Designing a Minibinder for the Acidic Surface of CutA

An acidic protein surface poses a chemical problem: its carboxylates and exposed backbone groups are comfortable in water, and a binder must repay them for any water it displaces. The site studied here, on the divalent-cation tolerance protein CutA from Actinomycetes, mixed such groups with histidines and a few nonpolar side chains. All structures and outcomes below were computed rather than measured, so the binding effects, however plausible, remain predictions.

The target sequence was: MTEYVQVVTTTDSEHAAGELARGVVDARLGACVQVVPIRSFFRWEGGVQDEQEWQLQIKTSRDRVAELREHLEEQHNYDVPEIIAVPIVTGNDEYLSWVKEETTP

The starting minibinder, 87 residues long, was: HNEEEIREELIKLIQRLLRKAVRMVNHMAEEGNDEELVEEFREEIEAIAEEAEDEDLGLAERREIIARLFRLNYEMRRIFKHHLEAQ

Folding the sequences together gives this model.
């Protein structure tokens, strides 16, 4: 099992993404949060929507993922947000060590 | 499946949705949304919170509160997003 994980969540404004990103780092639930503007297509109320969204890519330690997910569920401005985890198969040692340090409470 | 477990889950969800509603309306106020609109949302949040405090609510009533909160939070998010884009 991997020791490091990227958690992905998406919100509907740059402001909401920034607020959420800051909270994740301040709580030591993520070492780095990258915010990426994205274009989302999904079916809603009988039609395919085409919306601008902002994706947060959160680098964290596997042992923090459960608390990070609870934090995002609580703090996210969506009622039922997308929150998914992707394993980090490998990475450079110094960077991953820093991720561990910054996600230690 | 267990009715008591379902009731507890609905209570937790209602409280989370209420907290999200309060945070959203506070963000709307902080970012300069229309004061009358913000006040209307605050009043509705308070009304829902008062209704949700009734310990005797059944499961159907709790689901109706949840549906009201989904609609309220969706409306606030849509308005706030539009407001930020107009900035």

The binder met the target with helices 1 and 3. From helix 1, Arg16, Arg19 and Arg23 formed salt bridges with the target's helical Glu73 or Glu74, while Lys20 hydrogen-bonded to the backbone there and in the following loop. The binder's Leu17, Phe70, Asn73 and Arg77 gathered around target Asp79 in that loop. Each step mutated the best design so far, called the template, and was compared with it.

Step 1 introduced p.His27Asp + p.Phe70Tyr, a pair best thought of as a large upgrade to predicted binding. On helix 1, His27 had only grazed target Glu19, whereas Asp27 packed against target His15 and hydrogen-bonded to it, despite lying near the like charge of Glu19. On helix 3, Tyr70 rested on target Asp79 as Phe70 had. The new hydrogen bond offered a plausible explanation, although neither mutation was tested alone. This variant became the template.

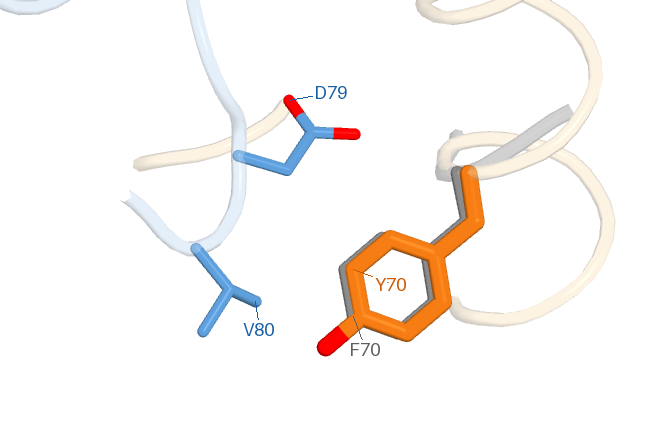
The p.Phe70Tyr mutation beside target Asp79 and Val80, with the old side chain gray, the new one orange and target residues blue, as in the other close-ups. These views use one predicted model apiece and draw its polar contacts as dashes; the text counts only contacts that most of the models share.

In step 2, the p.Asp27Arg + p.Arg77His variant was predicted to bind far less strongly. It could not be placed reliably on the target, so its contacts were unknown. Asp27 had bonded to target His15, and Arg77 had lain along target Asn77 and Tyr78, bonding to the Asn77 backbone. A reversed charge at 27 or a shorter, mostly neutral side chain at 77 could have been responsible. The template was retained.

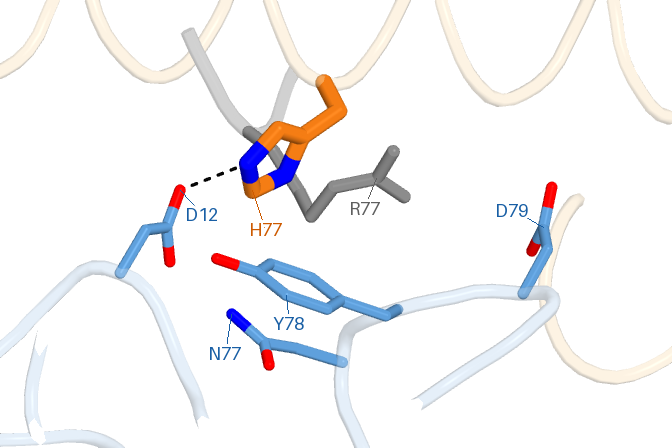
The p.Arg77His mutation with target Asp12, Asn77, Tyr78 and Asp79.

Step 3 made p.Glu31His, and the modelled grip was about as tight as before. Both side chains packed against target His15 from helix 1, suggesting that this contact did not need a negative charge. The mutation was not kept.

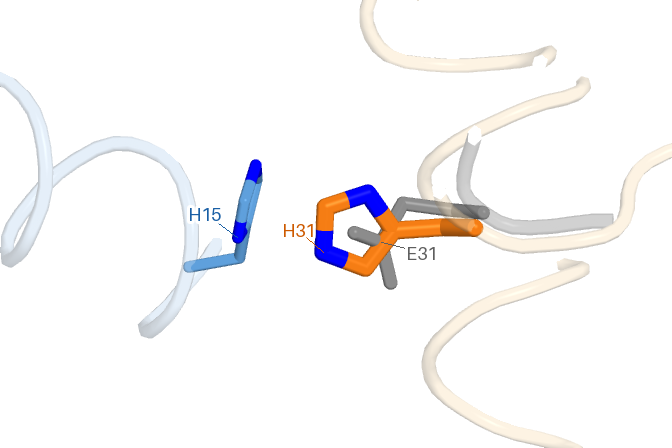
The p.Glu31His mutation beside target His15.

In step 4, the binder carrying p.Leu17Ser outperformed the template in predicted binding. Leucine on helix 1 had pressed a hydrocarbon against target Asp79; serine gave it a hydrogen bond, which probably compensated the carboxylate better for lost water. Other contacts shifted too. Binder Arg16 gained packing on target Glu73 and Glu74, and Tyr70 on target Val80, while Lys20 lost its bond to the target's Glu74 backbone and Asp27 lost touch with target His15. Ser17 was carried forward.

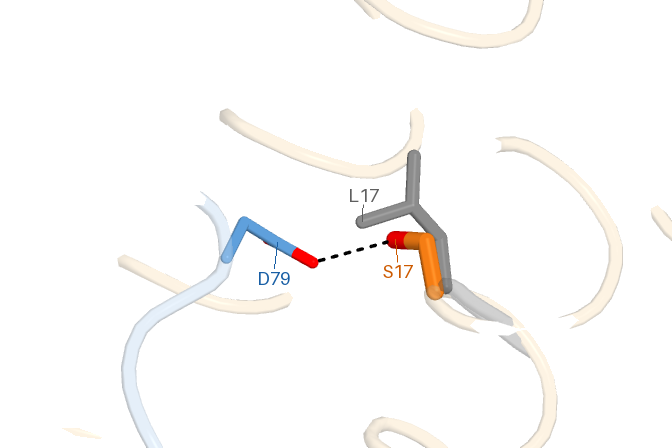
The p.Leu17Ser mutation beside target Asp79.

Step 5, p.Gln15Glu + p.Tyr70Phe, was probably a neutral change for computed binding. Binder position 15 made no lasting contact in either form. Phe70 covered target Asp79 and Val80 just as tyrosine had, suggesting that the hydroxyl added little. Binder Met24 also came to rest on target Asn77, without evident benefit. The template stayed.

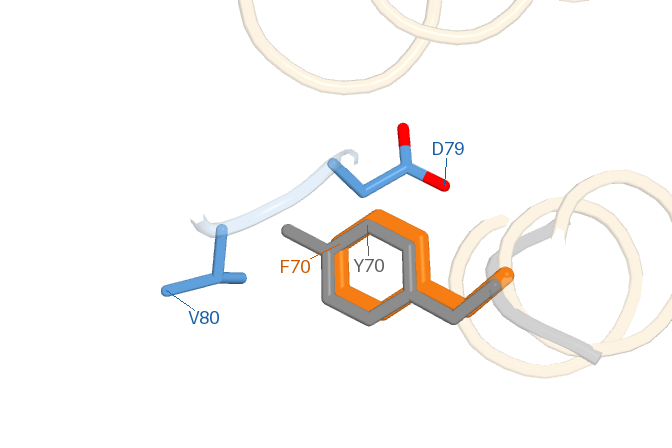
The p.Tyr70Phe mutation with target Asp79 and Val80.

Step 6 tried p.Lys20Gln + p.Asn73Gly, which amounted to a large downgrade in predicted binding, with no dependable binding position. Lys20 had hydrogen-bonded to the backbone of target Glu73, His76 and Tyr78, and binder Asn73 to target Asp79. Clustered carbonyl oxygens suit lysine's charged tip, which glutamine lacks, and glycine has no side chain to offer a carboxylate. Either loss might have mattered, and both mutations were discarded.

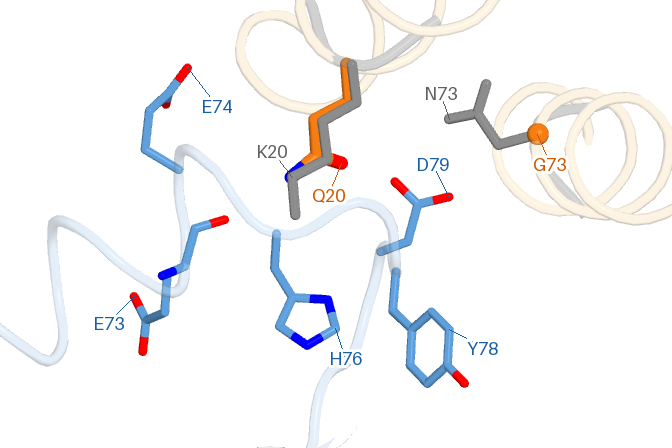
The p.Lys20Gln + p.Asn73Gly variant laid onto the earlier design's pose, with target Glu73, Glu74, His76, Tyr78 and Asp79.

In step 7, the p.Arg16Asn + p.Lys20Ser + p.Arg78Lys variant was expected to bind much more weakly, and its placement was uncertain. Arg16 had formed salt bridges with target Glu70, Glu73 and Glu74, Lys20 had held the target backbone, and Arg78 on helix 3 had paired with target Glu51 on a strand. Although position 78 stayed positive, helix 1 exchanged long cations for short neutral residues, plausibly a poor trade against an acidic surface. None was kept.

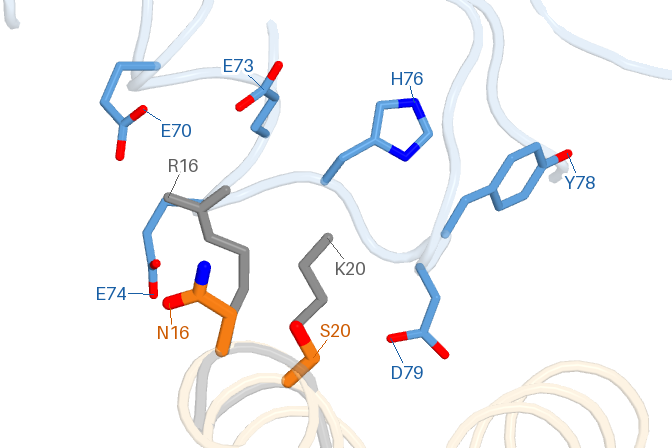
The p.Lys20Ser and p.Arg16Asn mutations laid onto the earlier design's pose, with target Glu70, Glu73, Glu74, His76, Tyr78 and Asp79.

Step 8 combined p.Asn2Ser + p.Tyr70Phe + p.Arg71Gln, leaving the predicted hold neither noticeably tighter nor looser. Binder positions 2, in a loop, and 71, on helix 3, had no steady target partner before or after. Phenylalanine again preserved the packing on target Asp79 and Val80. The template was unchanged.

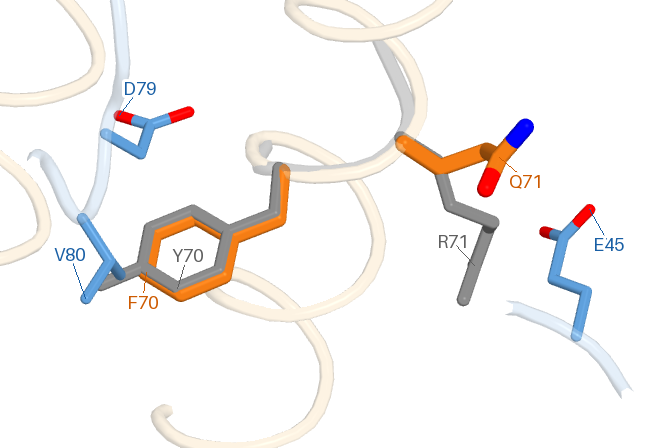
The p.Tyr70Phe and p.Arg71Gln mutations with target Glu45, Asp79 and Val80.

In step 9, the binder carrying p.Arg16Tyr + p.Lys20Glu + p.Arg23His + p.Leu69Arg fell far short of the template in predicted binding, and no credible complex emerged. The mutations removed Arg16's salt bridges, Lys20's backbone bonds and Arg23's hold on both the side chain and backbone of target Glu74. Leu69 on helix 3 had only brushed target Asp79. A glutamate facing carbonyl oxygens was probably unfavorable, but the individual effects could not be separated. The set was dropped.

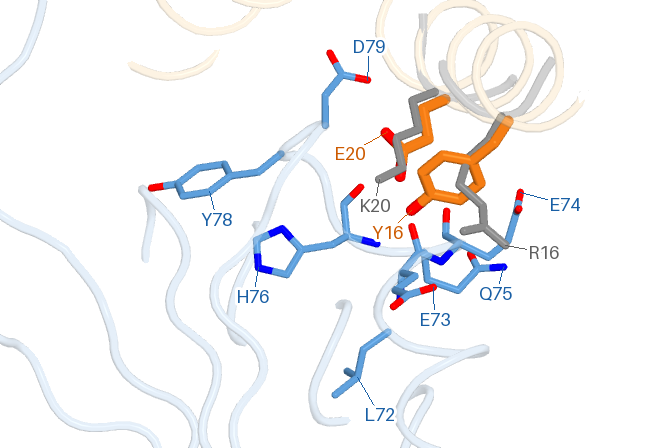
The p.Lys20Glu and p.Arg16Tyr mutations laid onto the earlier design's pose, with target Leu72, Glu73, Glu74, Gln75, His76, Tyr78 and Asp79.

Step 10, p.Ser17Gly + p.Arg23Lys + p.Leu84Gly, gave a much worse binder by prediction, with no trustworthy placement. Glycine removed Ser17's bond to target Asp79 and Leu84's packing on target His15, and may have loosened helices 1 and 3. Lysine kept the charge at 23, but perhaps could not engage the side chain and backbone of target Glu74 together as arginine had. The template stood.

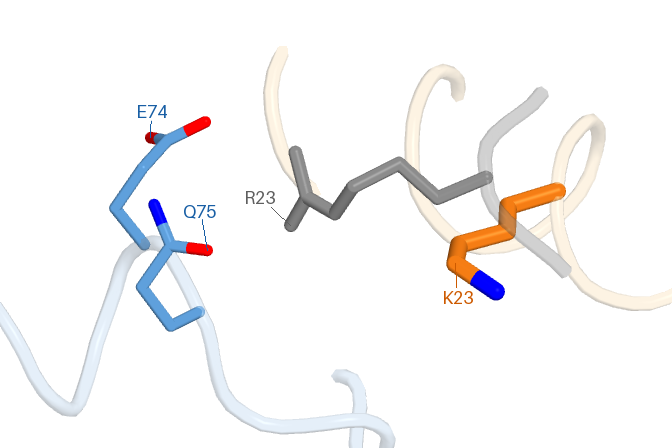
The p.Arg23Lys mutation with target Glu74 and Gln75.

Step 11 isolated p.Arg77Ile, a severe downgrade to modelled binding that left the binder's position unresolved. In this template, Arg77 formed a salt bridge with target Asp12 and packed on target Asn77 and Tyr78. Short, branched isoleucine offered neither the reach nor the charge. Together with the histidine variant of step 2, this suggested that position 77 needed a long cation. Arginine stayed.

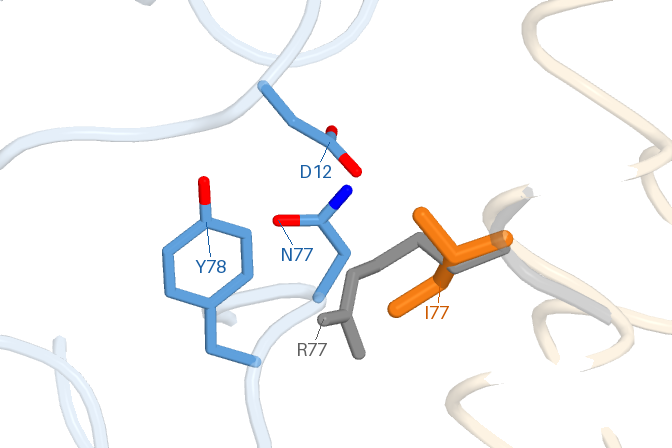
The p.Arg77Ile variant laid onto the earlier design's pose, with target Asp12, Asn77 and Tyr78.

In step 12, the p.Glu31His + p.Asp56Gly + p.Tyr70Phe + p.His82Ala variant was predicted to bind more strongly. His31 packed on target His15, which Glu31 no longer touched consistently, and Phe70 kept the contacts with target Asp79 and Val80. Binder positions 56, in a loop, and 82, on helix 3, had no stable target contact in either form. Since His31 and Phe70 had both appeared in neutral variants, the contacts did not clearly explain the gain. All four mutations entered the template.

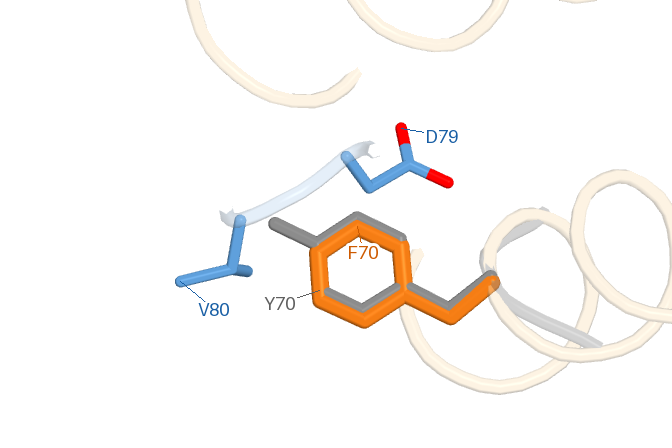
The p.Tyr70Phe mutation beside target Asp79 and Val80.

Step 13 made p.Glu9Leu + p.Gly58Ser, and the computed grip remained about the same. Neither position 9 on helix 1 nor position 58 in a loop engaged the target steadily, before or after. Binder Lys81 lost a hydrogen bond to the backbone of target Asp12, at no apparent cost. The pair was not adopted.

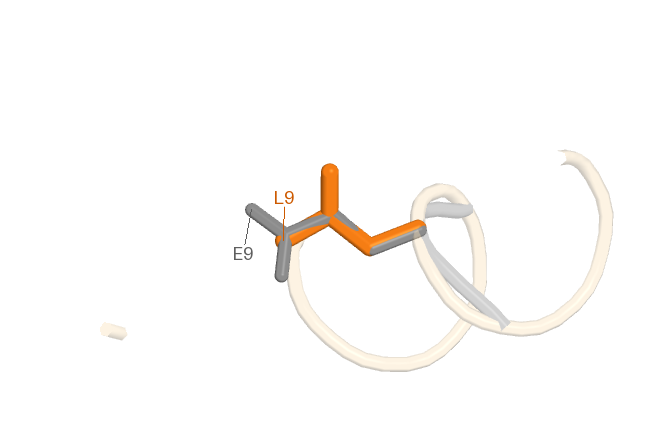
The p.Glu9Leu mutation, with no target residue close enough to be drawn.

In step 14, the binder carrying p.Gln15Glu alone roughly matched the template in predicted binding. This helix 1 position again lacked a regular target partner, which probably explained why an extra negative charge was tolerated. Gln15 remained.

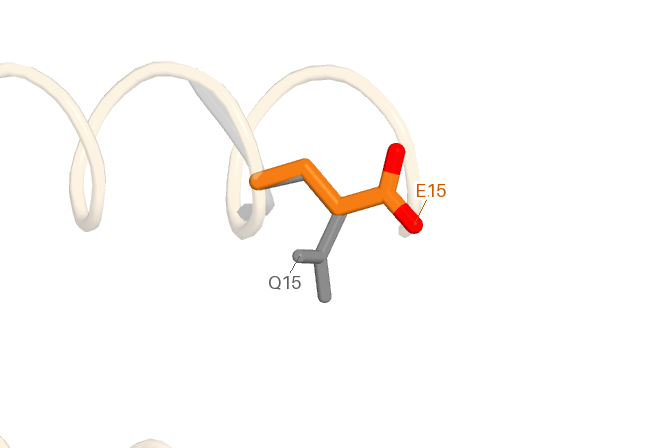
The p.Gln15Glu mutation, with no target residue near enough to be drawn.

Step 15, p.His1Pro + p.His31Gln + p.Asn33Val, produced what was expected to be a better binder. Gln31 packed on target His15 as histidine had, while the binder's loop positions 1 and 33 remained without steady contacts. Binder Asp27 regained packing on target His15. A better fit around that histidine may have helped, but no single mutation could be credited. This variant became the template.

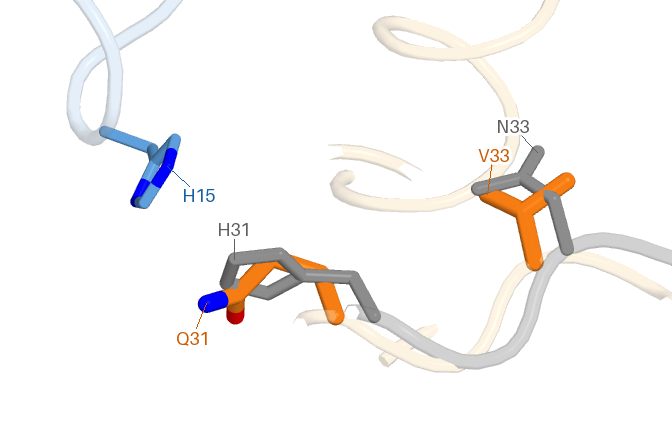
The p.His31Gln and p.Asn33Val mutations with target His15.

Step 16 introduced p.Arg19Asn + p.Lys20Arg + p.Asp27Ser, a large downgrade to predicted binding. Arg20 kept lysine's backbone bonds, extended its packing from target His76 through Asp79, and added a salt bridge to Asp79. Binder Arg16 also gained a salt bridge to target Glu70, and Arg23 packed on target Gln75. However, Asn19 replaced a salt bridge to target Glu74 with a hydrogen bond, Arg23 lost its own bridge to Glu74, and Ser27 scarcely reached target His15 or Glu19, giving up aspartate's bond to His15. These losses may have outweighed the new contacts. The template was retained.

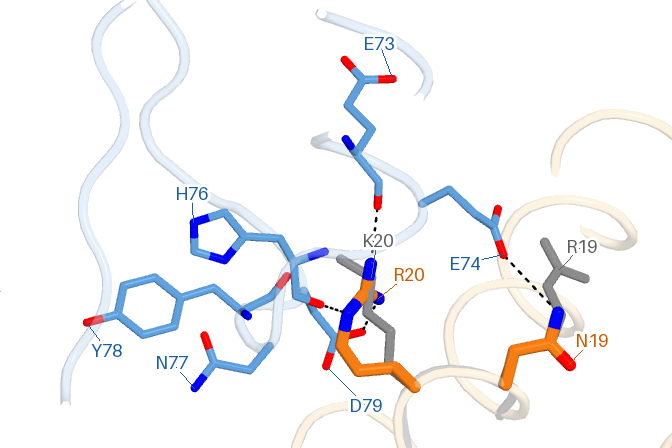
The p.Lys20Arg and p.Arg19Asn mutations with target Glu73, Glu74, His76, Asn77, Tyr78 and Asp79.

The best design overall came from step 15. It had a confidently modelled interface and was predicted to bind far better than the start. It carried p.His1Pro + p.Leu17Ser + p.His27Asp + p.Glu31Gln + p.Asn33Val + p.Asp56Gly + p.His82Ala, with position 70 back at phenylalanine.

Its sequence was: PNEEEIREELIKLIQRSLRKAVRMVNDMAEQGVDEELVEEFREEIEAIAEEAEDEGLGLAERREIIARLFRLNYEMRRIFKAHLEAQ

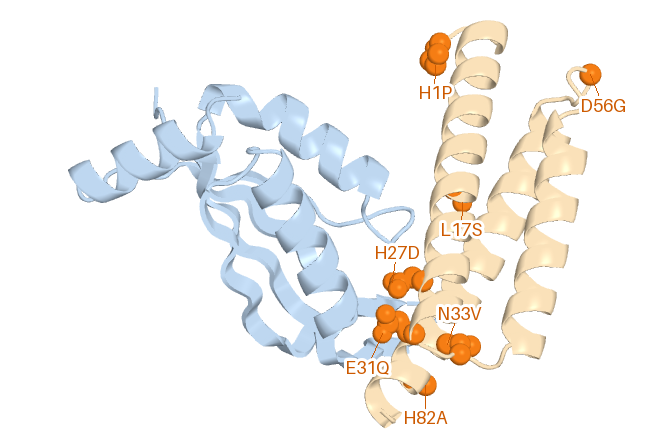
The whole final complex, with the target pale blue, the binder pale orange and side chains that differ from the start as orange spheres.

The predictions favored long cations on the binder: arginines at 16, 19 and 23 for target Glu73 and Glu74, Lys20 for the adjoining backbone, and Arg77 for target Asp12, Asn77 and Tyr78. Binder Arg78 and Lys81 extended the interface to target Glu51 and the backbone of Asp12 and Gln52. Around target Asp79, the predictions favored small hydrogen-bond donors, Ser17 and Asn73, with either phenylalanine or tyrosine at 70 also covering target Val80. Target His15 was best served by a hydrogen bond from binder Asp27, with packing from Gln31, Phe80 and Leu84. Among these preferences, only Ser17 and Arg77 were supported by single mutations.

The changes to avoid, by these predictions, were leucine against target Asp79 and shortening, neutralizing or reversing the cations at binder positions 16, 19, 20, 23 and 77. Even variants that exchanged lysine and arginine at 20 or 23 fared badly, though always alongside other mutations, so preserving charge there was no guarantee of preserving predicted binding.